Nanobody design against the bS18 alanine acetyltransferase of Suttonella indologenes

A phenylalanine on a beta strand, with glutamates on one side and an arginine-rich stretch on the other, marks this site on the [ribosomal protein bS18]-alanine N-acetyltransferase of Suttonella indologenes. The binder is a 112-residue nanobody, numbered sequentially along its chain. Every structure and outcome here is computed, and none comes from an experiment.

Target sequence: MQVQALAVEAQVYSPQAADALAAIWEDGILLAFACWRSVLDEAELLAIAVAPICRGKGLGKRLLSQLIALWQAQALKIIFLEVREHNLIAQSVYKHCGFREIGRRHAYYPPLRNEIEREDAVLMQKEC

Starting nanobody: EVQLVESGGGLVQAGGSLRLSCVASGIPLSSYYMAWYRQPPGNERDWVATIKIGGTDYADSVKGRFTVSRDNAKNTLYLQMNSLEPEDTATYYCWDAKREIWGQGTLVTVSS

Modelled complex:
């Protein structure tokens, strides 16, 4: 319930039952989550979000760094993700964790509230 | 040496159908993130469809008309294009995300 609510608030993909999920909790309050899927040696990070009260404190980068270590231990070789082209904060976090842009999907994301234009998806990958 | 070779393009009347193929040579098609793009005459390459671990996604302009699929036994990615329109005229390219390689393209021309 808290994971789904945070996904909606953060405007990211909502985890499904088949997804792998990691979450950080404190005193029954969800602070952050990430979800992904993998096949053989590839994985796709489907969503990562930090609760508003915890934003700006590096928790997202820490969670992602821990996941990368997990994925390396699982012998994954490539991780993919997609991000809105104007989400420069998230892109910077991904770049610091070794992700790089490899492509774009034009007009993939619907407009955010109060906006008219669709937004490109930036495809990024990290080699493990 | 890994290459992607598209085929199946040609001239078709509006309302018609085509199936494009993208065959990987050199090594087995093992990437789980592949896509189709198209380049209309005089325009930039634009995204059409993606097949990935989480399923398939389509550009709004082709959703419901195009279907991307793969056959790993034949080392082939497909794009089934139905209800074709003149604005679908373009050179179609397949793309392998893991290897960051493009095919040479196959031309689709849809006449009105």
């Amino acid at each position: 319930m808290q994971v789904q609510a945070l996904a909606v608030e953060a405007q990211v993909y909502s985890p499904q039952a088949a997804d792998a999920l990691a979450a950080i909790w404190e005193d029954g309050i969800l602070l952050a989550f990430a979800c992904w899927r993998s096949v053989l040696d590839e994985a796709e990070l489907l969503a990562i979000a930090v609760a508003p009260i915890c934003r700006g404190k590096g928790l997202g980068k820490r969670l992602l760094s821990q996941l990368i270590a997990l994925w390396q231990a699982q012998a994954l070789k490539i991780i993919f993700l997609e991000v809105r082209e104007h989400n420069l904060i998230a892109q910077s976090v991904y770049k610091h964790c070794g992700f790089r842009e490899i492509g774009r999907r034009h007009a993939y994301y619907p407009p955010l509230r109060n906006e008219i234009e669709r937004e490109d998806a930036v495809l990024m990958q990290k080699e493990c | 040496e890994v290459q992607l070779v598209e085929s199946g393009g040609g001239l078709v009347q509006a309302g018609g159908s085509l199936r494009l193929s993208c065959v990987a040579s050199g090594i087995p098609l093992s990437s789980y993130y592949m896509a189709w793009y198209r380049q209309p005459p005089g325009n930039e390459r634009d995204w059409v469809a993606t097949i990935k671990i989480g399923g398939t996604d389509y550009a709004d302009s082709v959703k419901g008309r195009f279907t991307v699929s793969r056959d790993n036994a034949k080392n082939t990615l497909y794009l089934q294009m139905n209800s074709l329109e003149p604005e679908d005229t373009a050179t179609y390219y397949c793309w392998d995300a893991k290897r960051e390689i493009w095919g040479q393209g196959t031309l689709v021309t849809v006449s009105s």

The phenylalanine is target Phe80, and the starting nanobody covers it with Tyr33 of CDR1 and Ala97 of CDR3. The CDR2 loop lies along the target from Arg37 to Glu44, while framework residues meet the target stretch from Arg104 to Tyr108. Each variant is built on the best design so far, called the reference, and compared with it. Replacements are always in the nanobody.

Ala97 to Gly removes the CDR3 methyl group that rests on target Phe80. The variant underperforms in silico. Glycine only grazes target Phe80, Ile102 and Gln125, so the likely cost is lost nonpolar contact, perhaps along with a looser loop. Ala97 stays.

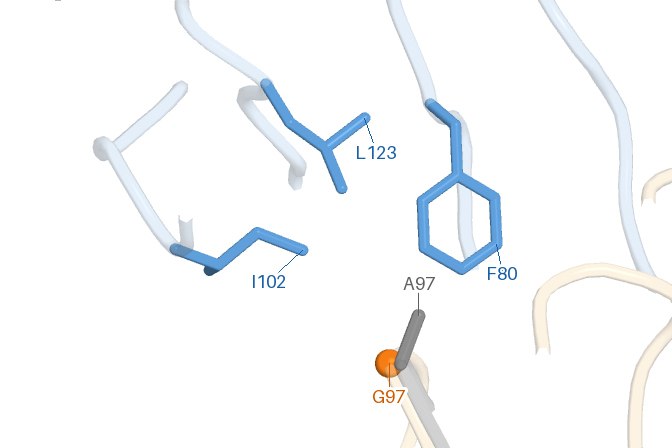
Ala97 to Gly beside target Phe80, Ile102 and Leu123, with the old side chain gray, the new one orange and target residues blue. Dashes in these pictures mark polar contacts in a single prediction; a bond that most other predictions lack is treated as absent in the text.

Ser30 to Arg changes a CDR1 residue that only brushes target Glu42. The result is a predicted gain, and this variant becomes the reference. Arginine makes no more contact than serine does, although elsewhere binder Tyr33, Thr50 and Lys98 now pack against target Glu82, Arg105 and Glu42, respectively. Positive charge near an acidic loop may help, but the contacts at position 30 do not explain the result.

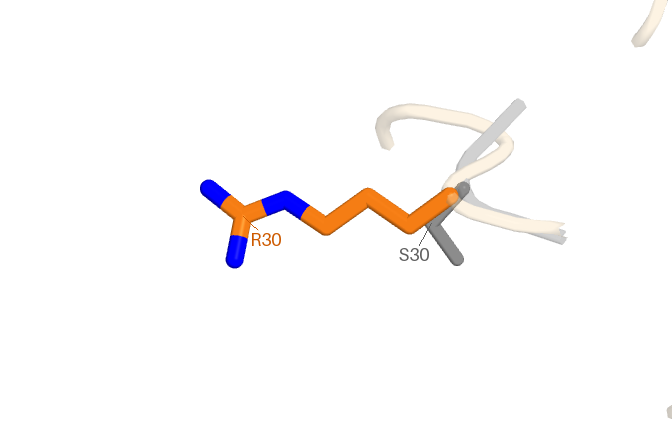
Ser30 to Arg, with no target residue near enough to be drawn.

Asp57 to His alters a CDR2 residue that forms a salt bridge with target Arg105 and both packs against and hydrogen-bonds to target Tyr108, while lying near the like charge of target Glu82. The replacement is predicted to be harmful. Histidine keeps only the packing on the tyrosine. Pairing with the arginine seems to be worth more than any relief from the nearby glutamate, and Asp57 is retained.

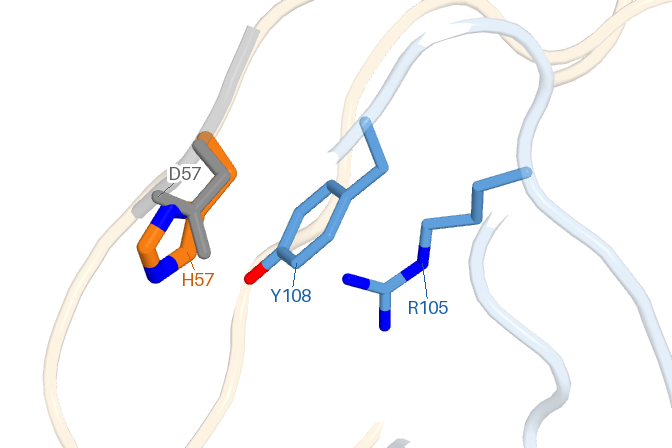
Asp57 to His, shown with target Arg105 and Tyr108.

Tyr33 to Val shrinks the CDR1 side chain that lies on target Phe80, Glu82 and Leu123 and hydrogen-bonds to that glutamate. This is a predicted loss, so the reference stands. Valine reaches only Phe80. It is probably too short to span the strands, and it has no polar group to offer the carboxylate.

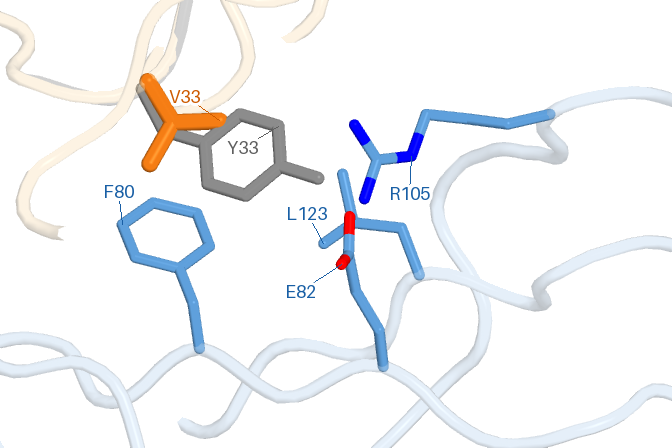
Tyr33 to Val among target Phe80, Glu82, Arg105 and Leu123.

Thr50 to Val in CDR2 comes together with Lys98 to Arg in CDR3. The threonine touches and hydrogen-bonds to target Arg105, while the lysine packs on target Glu42 and Ile78 and forms a salt bridge with Glu42. The pair outperforms the reference in silico, and both are carried forward. Valine makes only light contact with Arg105, but the new arginine bridges target Asp41 as well as Glu42. Binder Arg30 also pairs with Asp41, while binder Asp57 loses its salt bridge. The broad guanidinium group plausibly suits adjacent carboxylates, though the two replacements cannot be credited separately.

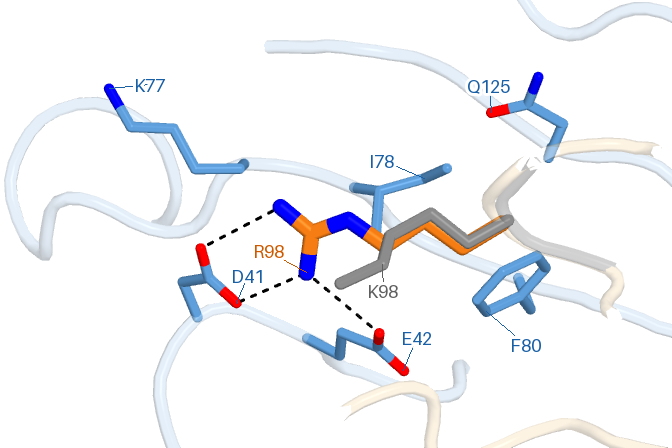
Lys98 to Arg, with target Asp41, Glu42, Ile78 and their neighbors.

Tyr32 to Ala removes a CDR1 ring that lies against target Val39, Leu40 and Glu42, at a position that also makes a backbone hydrogen bond to Glu42. The replacement is predicted to be helpful and joins the reference. Alanine keeps the backbone bond and packs on Glu42 and Phe80. Binder Ile53 now reaches Phe80 too, and binder Asp57 regains its salt bridge with target Arg105. The smaller side chain may let the loops settle closer to the strands.

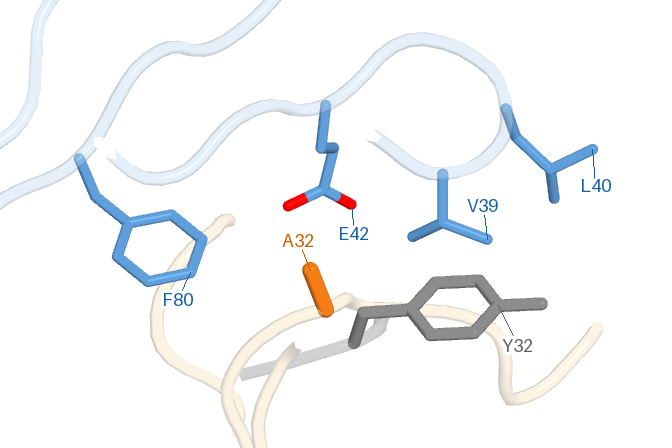
Tyr32 to Ala next to target Val39, Leu40, Glu42 and Phe80.

Ser31 to Gly is paired with Ala97 to Leu. In the reference, the serine just reaches target Glu42, and the alanine lightly touches target Ile102, Leu123 and Gln125. The outcome is a large predicted loss, and neither is kept. Leucine does pack on target Phe80, Ile102 and Leu123, but binder Ala32 loses its hold on Glu42 and Phe80. Either the added bulk props the interface open or the glycine unsettles CDR1, and this variant cannot distinguish the two.

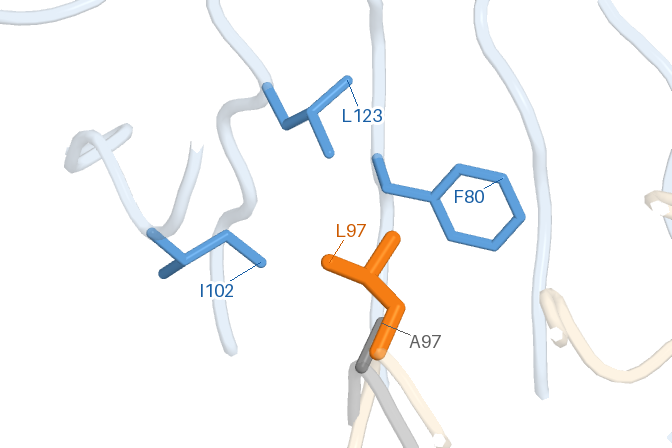
Ala97 to Leu facing target Phe80, Ile102 and Leu123.

Tyr33 to Val returns, now with Arg98 to Lys. The tyrosine covers target Phe80, Glu82 and Leu123 and hydrogen-bonds to Glu82 and Arg105. The arginine bridges target Asp41 and Glu42, rests on Ile78 and has a backbone hydrogen bond to Gln125. This combination underperforms in silico and is dropped. Valine again touches only Phe80, and lysine misses Asp41 and Gln125. Since the valine is unfavorable alone, the lysine's share is unclear.

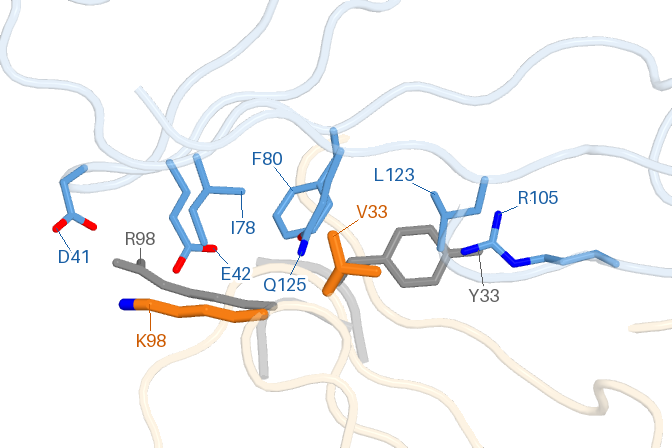
Arg98 to Lys and Tyr33 to Val, with target residues including Asp41, Glu42, Phe80 and Leu123.

Val50 to Thr and Lys52 to Arg both fall in CDR2. The valine packs on target Arg105, and the lysine, close to that same positive charge, forms salt bridges with target Glu44 and Glu82. Together they are predicted to be very harmful, leaving the reference unchanged. Threonine restores a hydrogen bond to Arg105. Arginine keeps Glu44 and hydrogen-bonds to target Tyr108, but gives up Glu82. Lysine may fit better between the glutamates, although the threonine could also contribute to the loss.

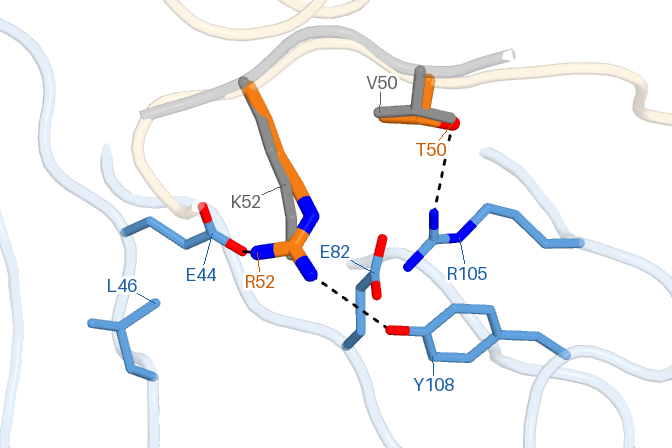
Lys52 to Arg and Val50 to Thr near target Glu44, Glu82, Arg105 and Tyr108.

Tyr33 to Trp enlarges the ring over target Phe80, Glu82 and Leu123, and Gly54 to Thr adds a side chain where CDR2 skims target Arg37. The pair is predicted to be harmless, but it brings no gain and is not adopted. Tryptophan covers the same patch and packs on target Arg105, without the tyrosine's hydrogen bonds. Threonine meets target Arg37 and Leu46. Extra packing may be offsetting the lost polar contacts.

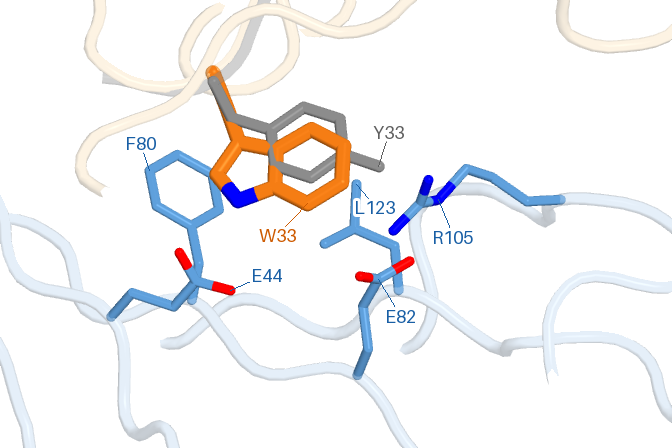
Tyr33 to Trp, with target Glu44, Phe80, Glu82, Arg105 and Leu123.

Ile53 to Asn puts a polar group in place of the CDR2 side chain that sits against target Arg37, Ser38, Val39, Ala43 and Phe80. A predicted loss follows, and isoleucine remains. Asparagine makes a backbone hydrogen bond to Arg37 but packs only on Val39. This patch appears to need a sizeable nonpolar group, which a small amide cannot supply.

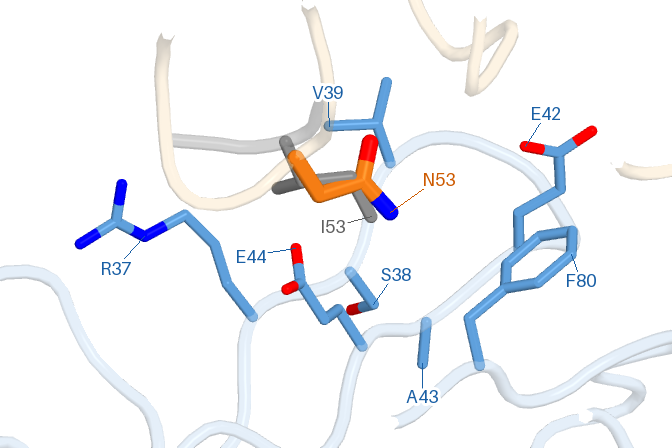
Ile53 to Asn against target Arg37, Ser38, Val39, Ala43 and Phe80.

Val50 to Gly strips away the side chain touching target Arg105, while Arg98 to Leu removes the charge that pairs with target Asp41 and Glu42. The variant underperforms badly in silico and is discarded. Its position on the target is too uncertain for contacts to be read. Lost salt bridges and a more flexible CDR2 are both plausible causes.

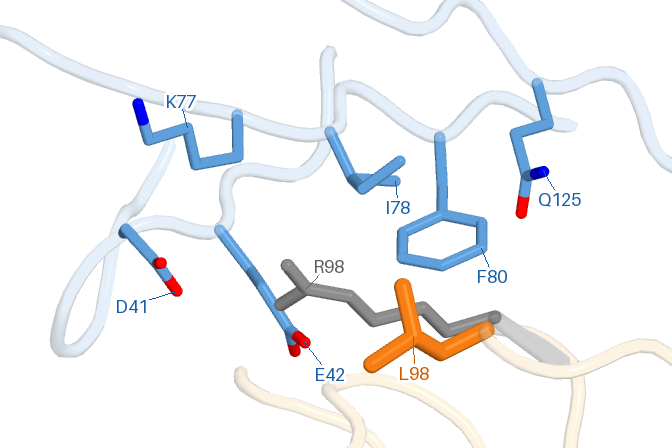
Arg98 to Leu, drawn with target residues including Asp41, Glu42 and Ile78.

Arg98 to Ile is combined with Glu100 to Arg, both in CDR3. The old arginine pairs with target Asp41 and Glu42, and the old glutamate forms a salt bridge with target Arg100 and rests on target Ile102. The replacements are predicted to be harmful and are not kept. Isoleucine retains only the contact with target Ile78. The binder's new Arg100 still touches Ile102 but faces the like charge of the target's Arg100. Both changes undo charge pairing, so either could account for the loss.

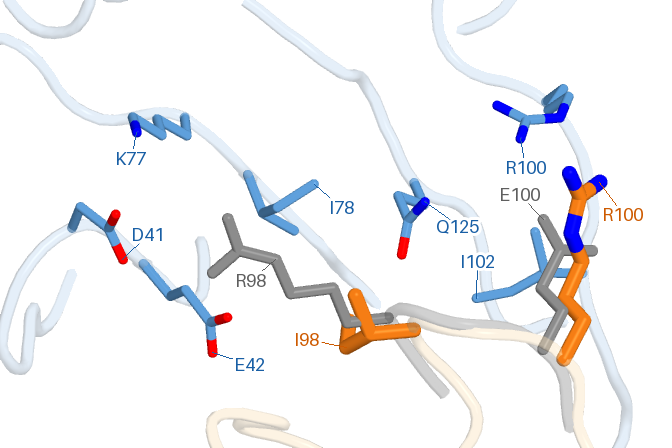
Arg98 to Ile and Glu100 to Arg, with target Asp41, Glu42, Ile78, Arg100 and Ile102.

Ser31 to Ala accompanies Arg98 to Lys. The serine has only a glancing contact with target Glu42, whereas the arginine engages target Asp41, Glu42, Ile78 and Gln125. The predicted loss is large, and the reference holds. Alanine hardly meets the target, and lysine again keeps Glu42 and Ile78 while missing Asp41 and Gln125. This fits a preference for arginine, but the contacts do not explain the size of the drop, and an effect of alanine on CDR1 remains possible.

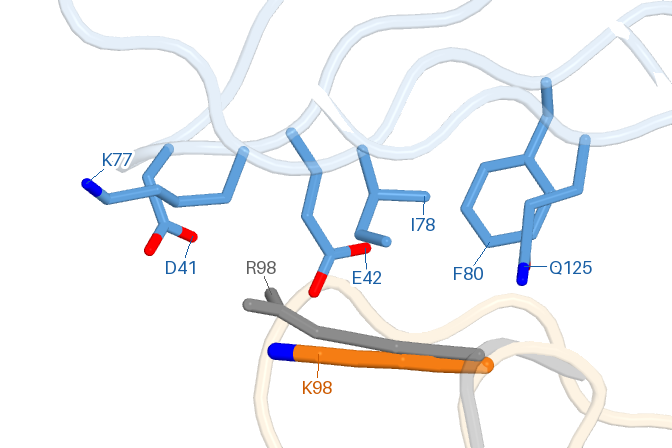
Arg98 to Lys beside target Asp41, Glu42, Ile78 and Gln125.

Ser31 to Lys and Ile53 to Arg add positive charges, one at the fringe of target Glu42 and the other on the patch around target Val39, Ala43 and Phe80. The variant falls far below the reference in silico and is set aside. Lysine packs on Val39, and arginine forms a salt bridge with Glu42 but leaves Ala43 and Phe80. Binder Ala32 also loses its backbone bond to Glu42 and its contact with Phe80. The long side chains may crowd out the close fit of CDR1, at a cost the new salt bridge does not repay.

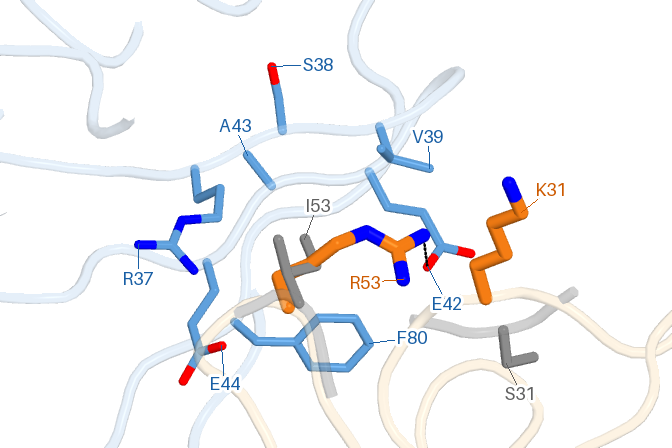
Ile53 to Arg and Ser31 to Lys near target Arg37, Val39, Glu42, Glu44 and Phe80.

Ile53 to Phe places an aromatic ring where isoleucine meets target Arg37 to Val39, Ala43 and Phe80. There is no clear predicted change, so Ile53 stays. Phenylalanine keeps those contacts and extends to target Glu42 and Glu44, while binder Ala32 slips off Phe80 and binder Tyr33 and Asp57 each give up a hydrogen bond. The patch seems to accept a larger hydrophobic group without rewarding it.

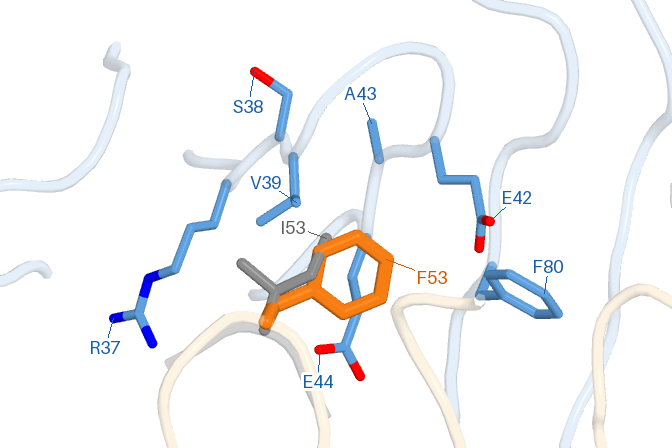
Ile53 to Phe along target Arg37 to Val39, Glu42 to Glu44, and Phe80.

Arg98 to His changes only the residue that bridges target Asp41 and Glu42 and lies on target Ile78. It is predicted to be strongly harmful and is not carried forward. Histidine still touches Ile78 and hydrogen-bonds to Glu42, but the salt bridges are gone. Being shorter and mostly neutral, it probably cannot satisfy the acidic pair. As a lone replacement, this is the clearest evidence that Arg98 matters.

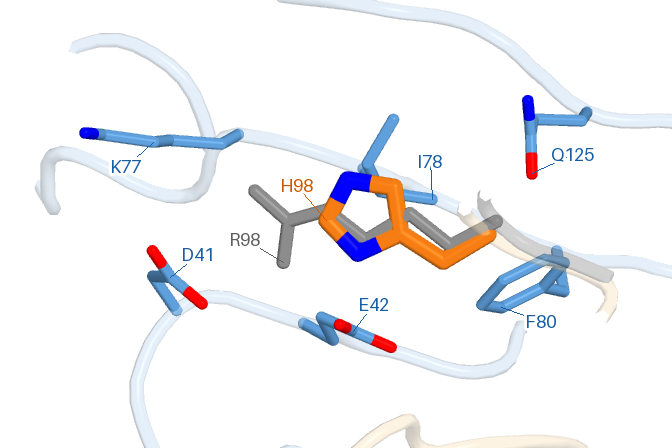
Arg98 to His, shown with target Asp41, Glu42, Ile78 and nearby residues.

Val50 to Arg and Gly54 to Arg put long, charged side chains into CDR2, where valine touches target Arg105 and glycine grazes target Arg37. A large predicted loss results, and both are dropped. Binder Arg50 pairs with target Glu82 and hydrogen-bonds to target Tyr108, but it also presses against the like charge of Arg105. Binder Arg54 reaches target Tyr13 and Leu46. Repulsion and crowding are likely, as binder Tyr33 no longer packs on Glu82 and binder Ile53 leaves Phe80.

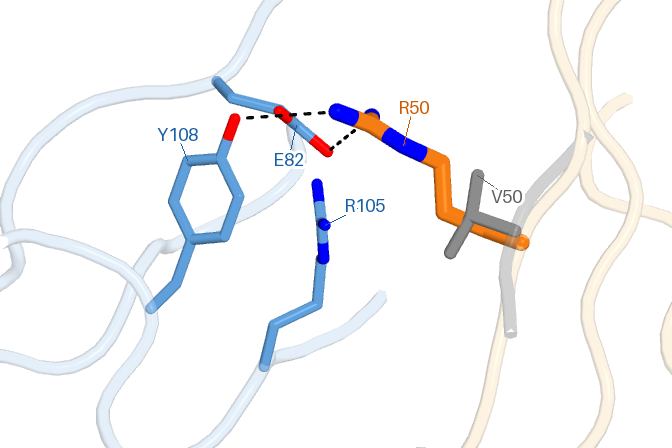
Val50 to Arg among target Glu82, Arg105 and Tyr108.

Gly54 to Ser in CDR2 is made with Arg99 to Tyr in CDR3. The glycine lies at the edge of target Arg37, and the arginine has no lasting contact with the target. The variant outperforms the reference in silico and takes its place. Serine hydrogen-bonds to target Glu44 through both side chain and backbone. Binder Ile53 gains a backbone bond to the same glutamate and binder Lys52 packs on Phe80, though binder Arg98 loses its bond to target Gln125. Tyr99 stays clear of the target. Serine is the more visible explanation, but an indirect effect of the tyrosine cannot be excluded.

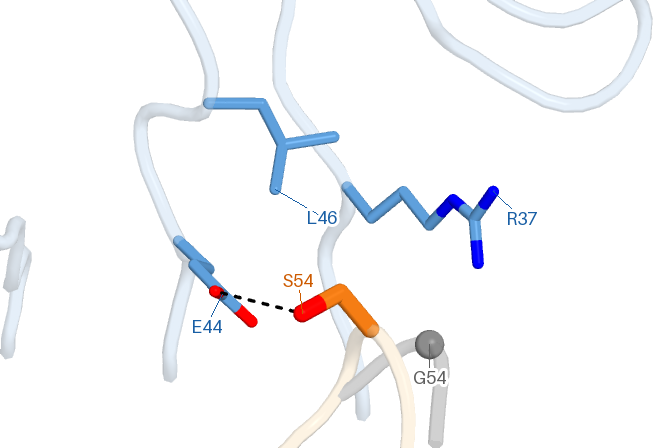
Gly54 to Ser next to target Arg37, Glu44 and Leu46.

This variant is the best design overall. It carries Ser30 to Arg, Tyr32 to Ala, Thr50 to Val, Gly54 to Ser, Lys98 to Arg and Arg99 to Tyr. It far outperforms the starting nanobody in silico, and its interface is modelled with confidence.

Final nanobody: EVQLVESGGGLVQAGGSLRLSCVASGIPLRSAYMAWYRQPPGNERDWVAVIKISGTDYADSVKGRFTVSRDNAKNTLYLQMNSLEPEDTATYYCWDARYEIWGQGTLVTVSS

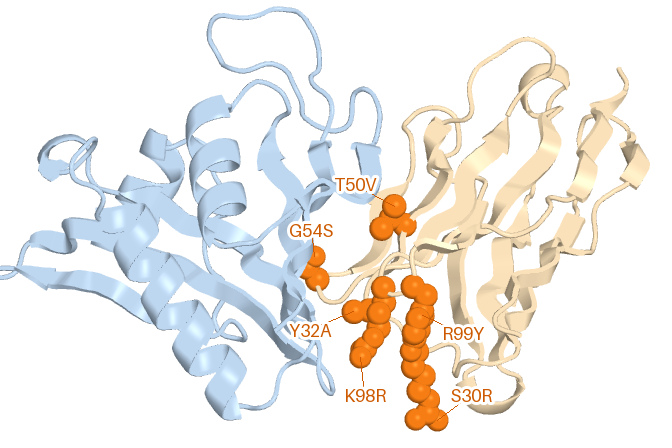
The final complex, with the target pale blue, the nanobody pale orange and the side chains that differ from the start as orange spheres.

Against this target, the predictions favor a close nonpolar fit around Phe80, ringed by matched charges. On the binder, that means an aromatic residue at 33, a sizeable hydrophobic one at 53, and alanine at 32 and 97. They favor Arg98 for target Asp41 and Glu42, and Asp57 for target Arg105. With less certainty, because these were changed only in pairs, they favor Lys52 between target Glu44 and Glu82, Ser54 for target Glu44, Val50 against target Arg105, and Glu100 opposite target Arg100. Binder Arg30 helps for reasons that remain unclear, while binder Trp47 and Trp95 pack on target Tyr108 and Leu123, respectively, but are untested.

The predictions argue against a short side chain at binder position 33, a polar or charged one at 53, glycine at 97, and giving up the arginine at 98. Paired variants also counsel caution with replacing Ser31, adding bulk at 97, and placing positive charge beside the target's arginines. A new contact here tends not to pay when it displaces the binder's existing fit around target Phe80 and the acidic residues beside it.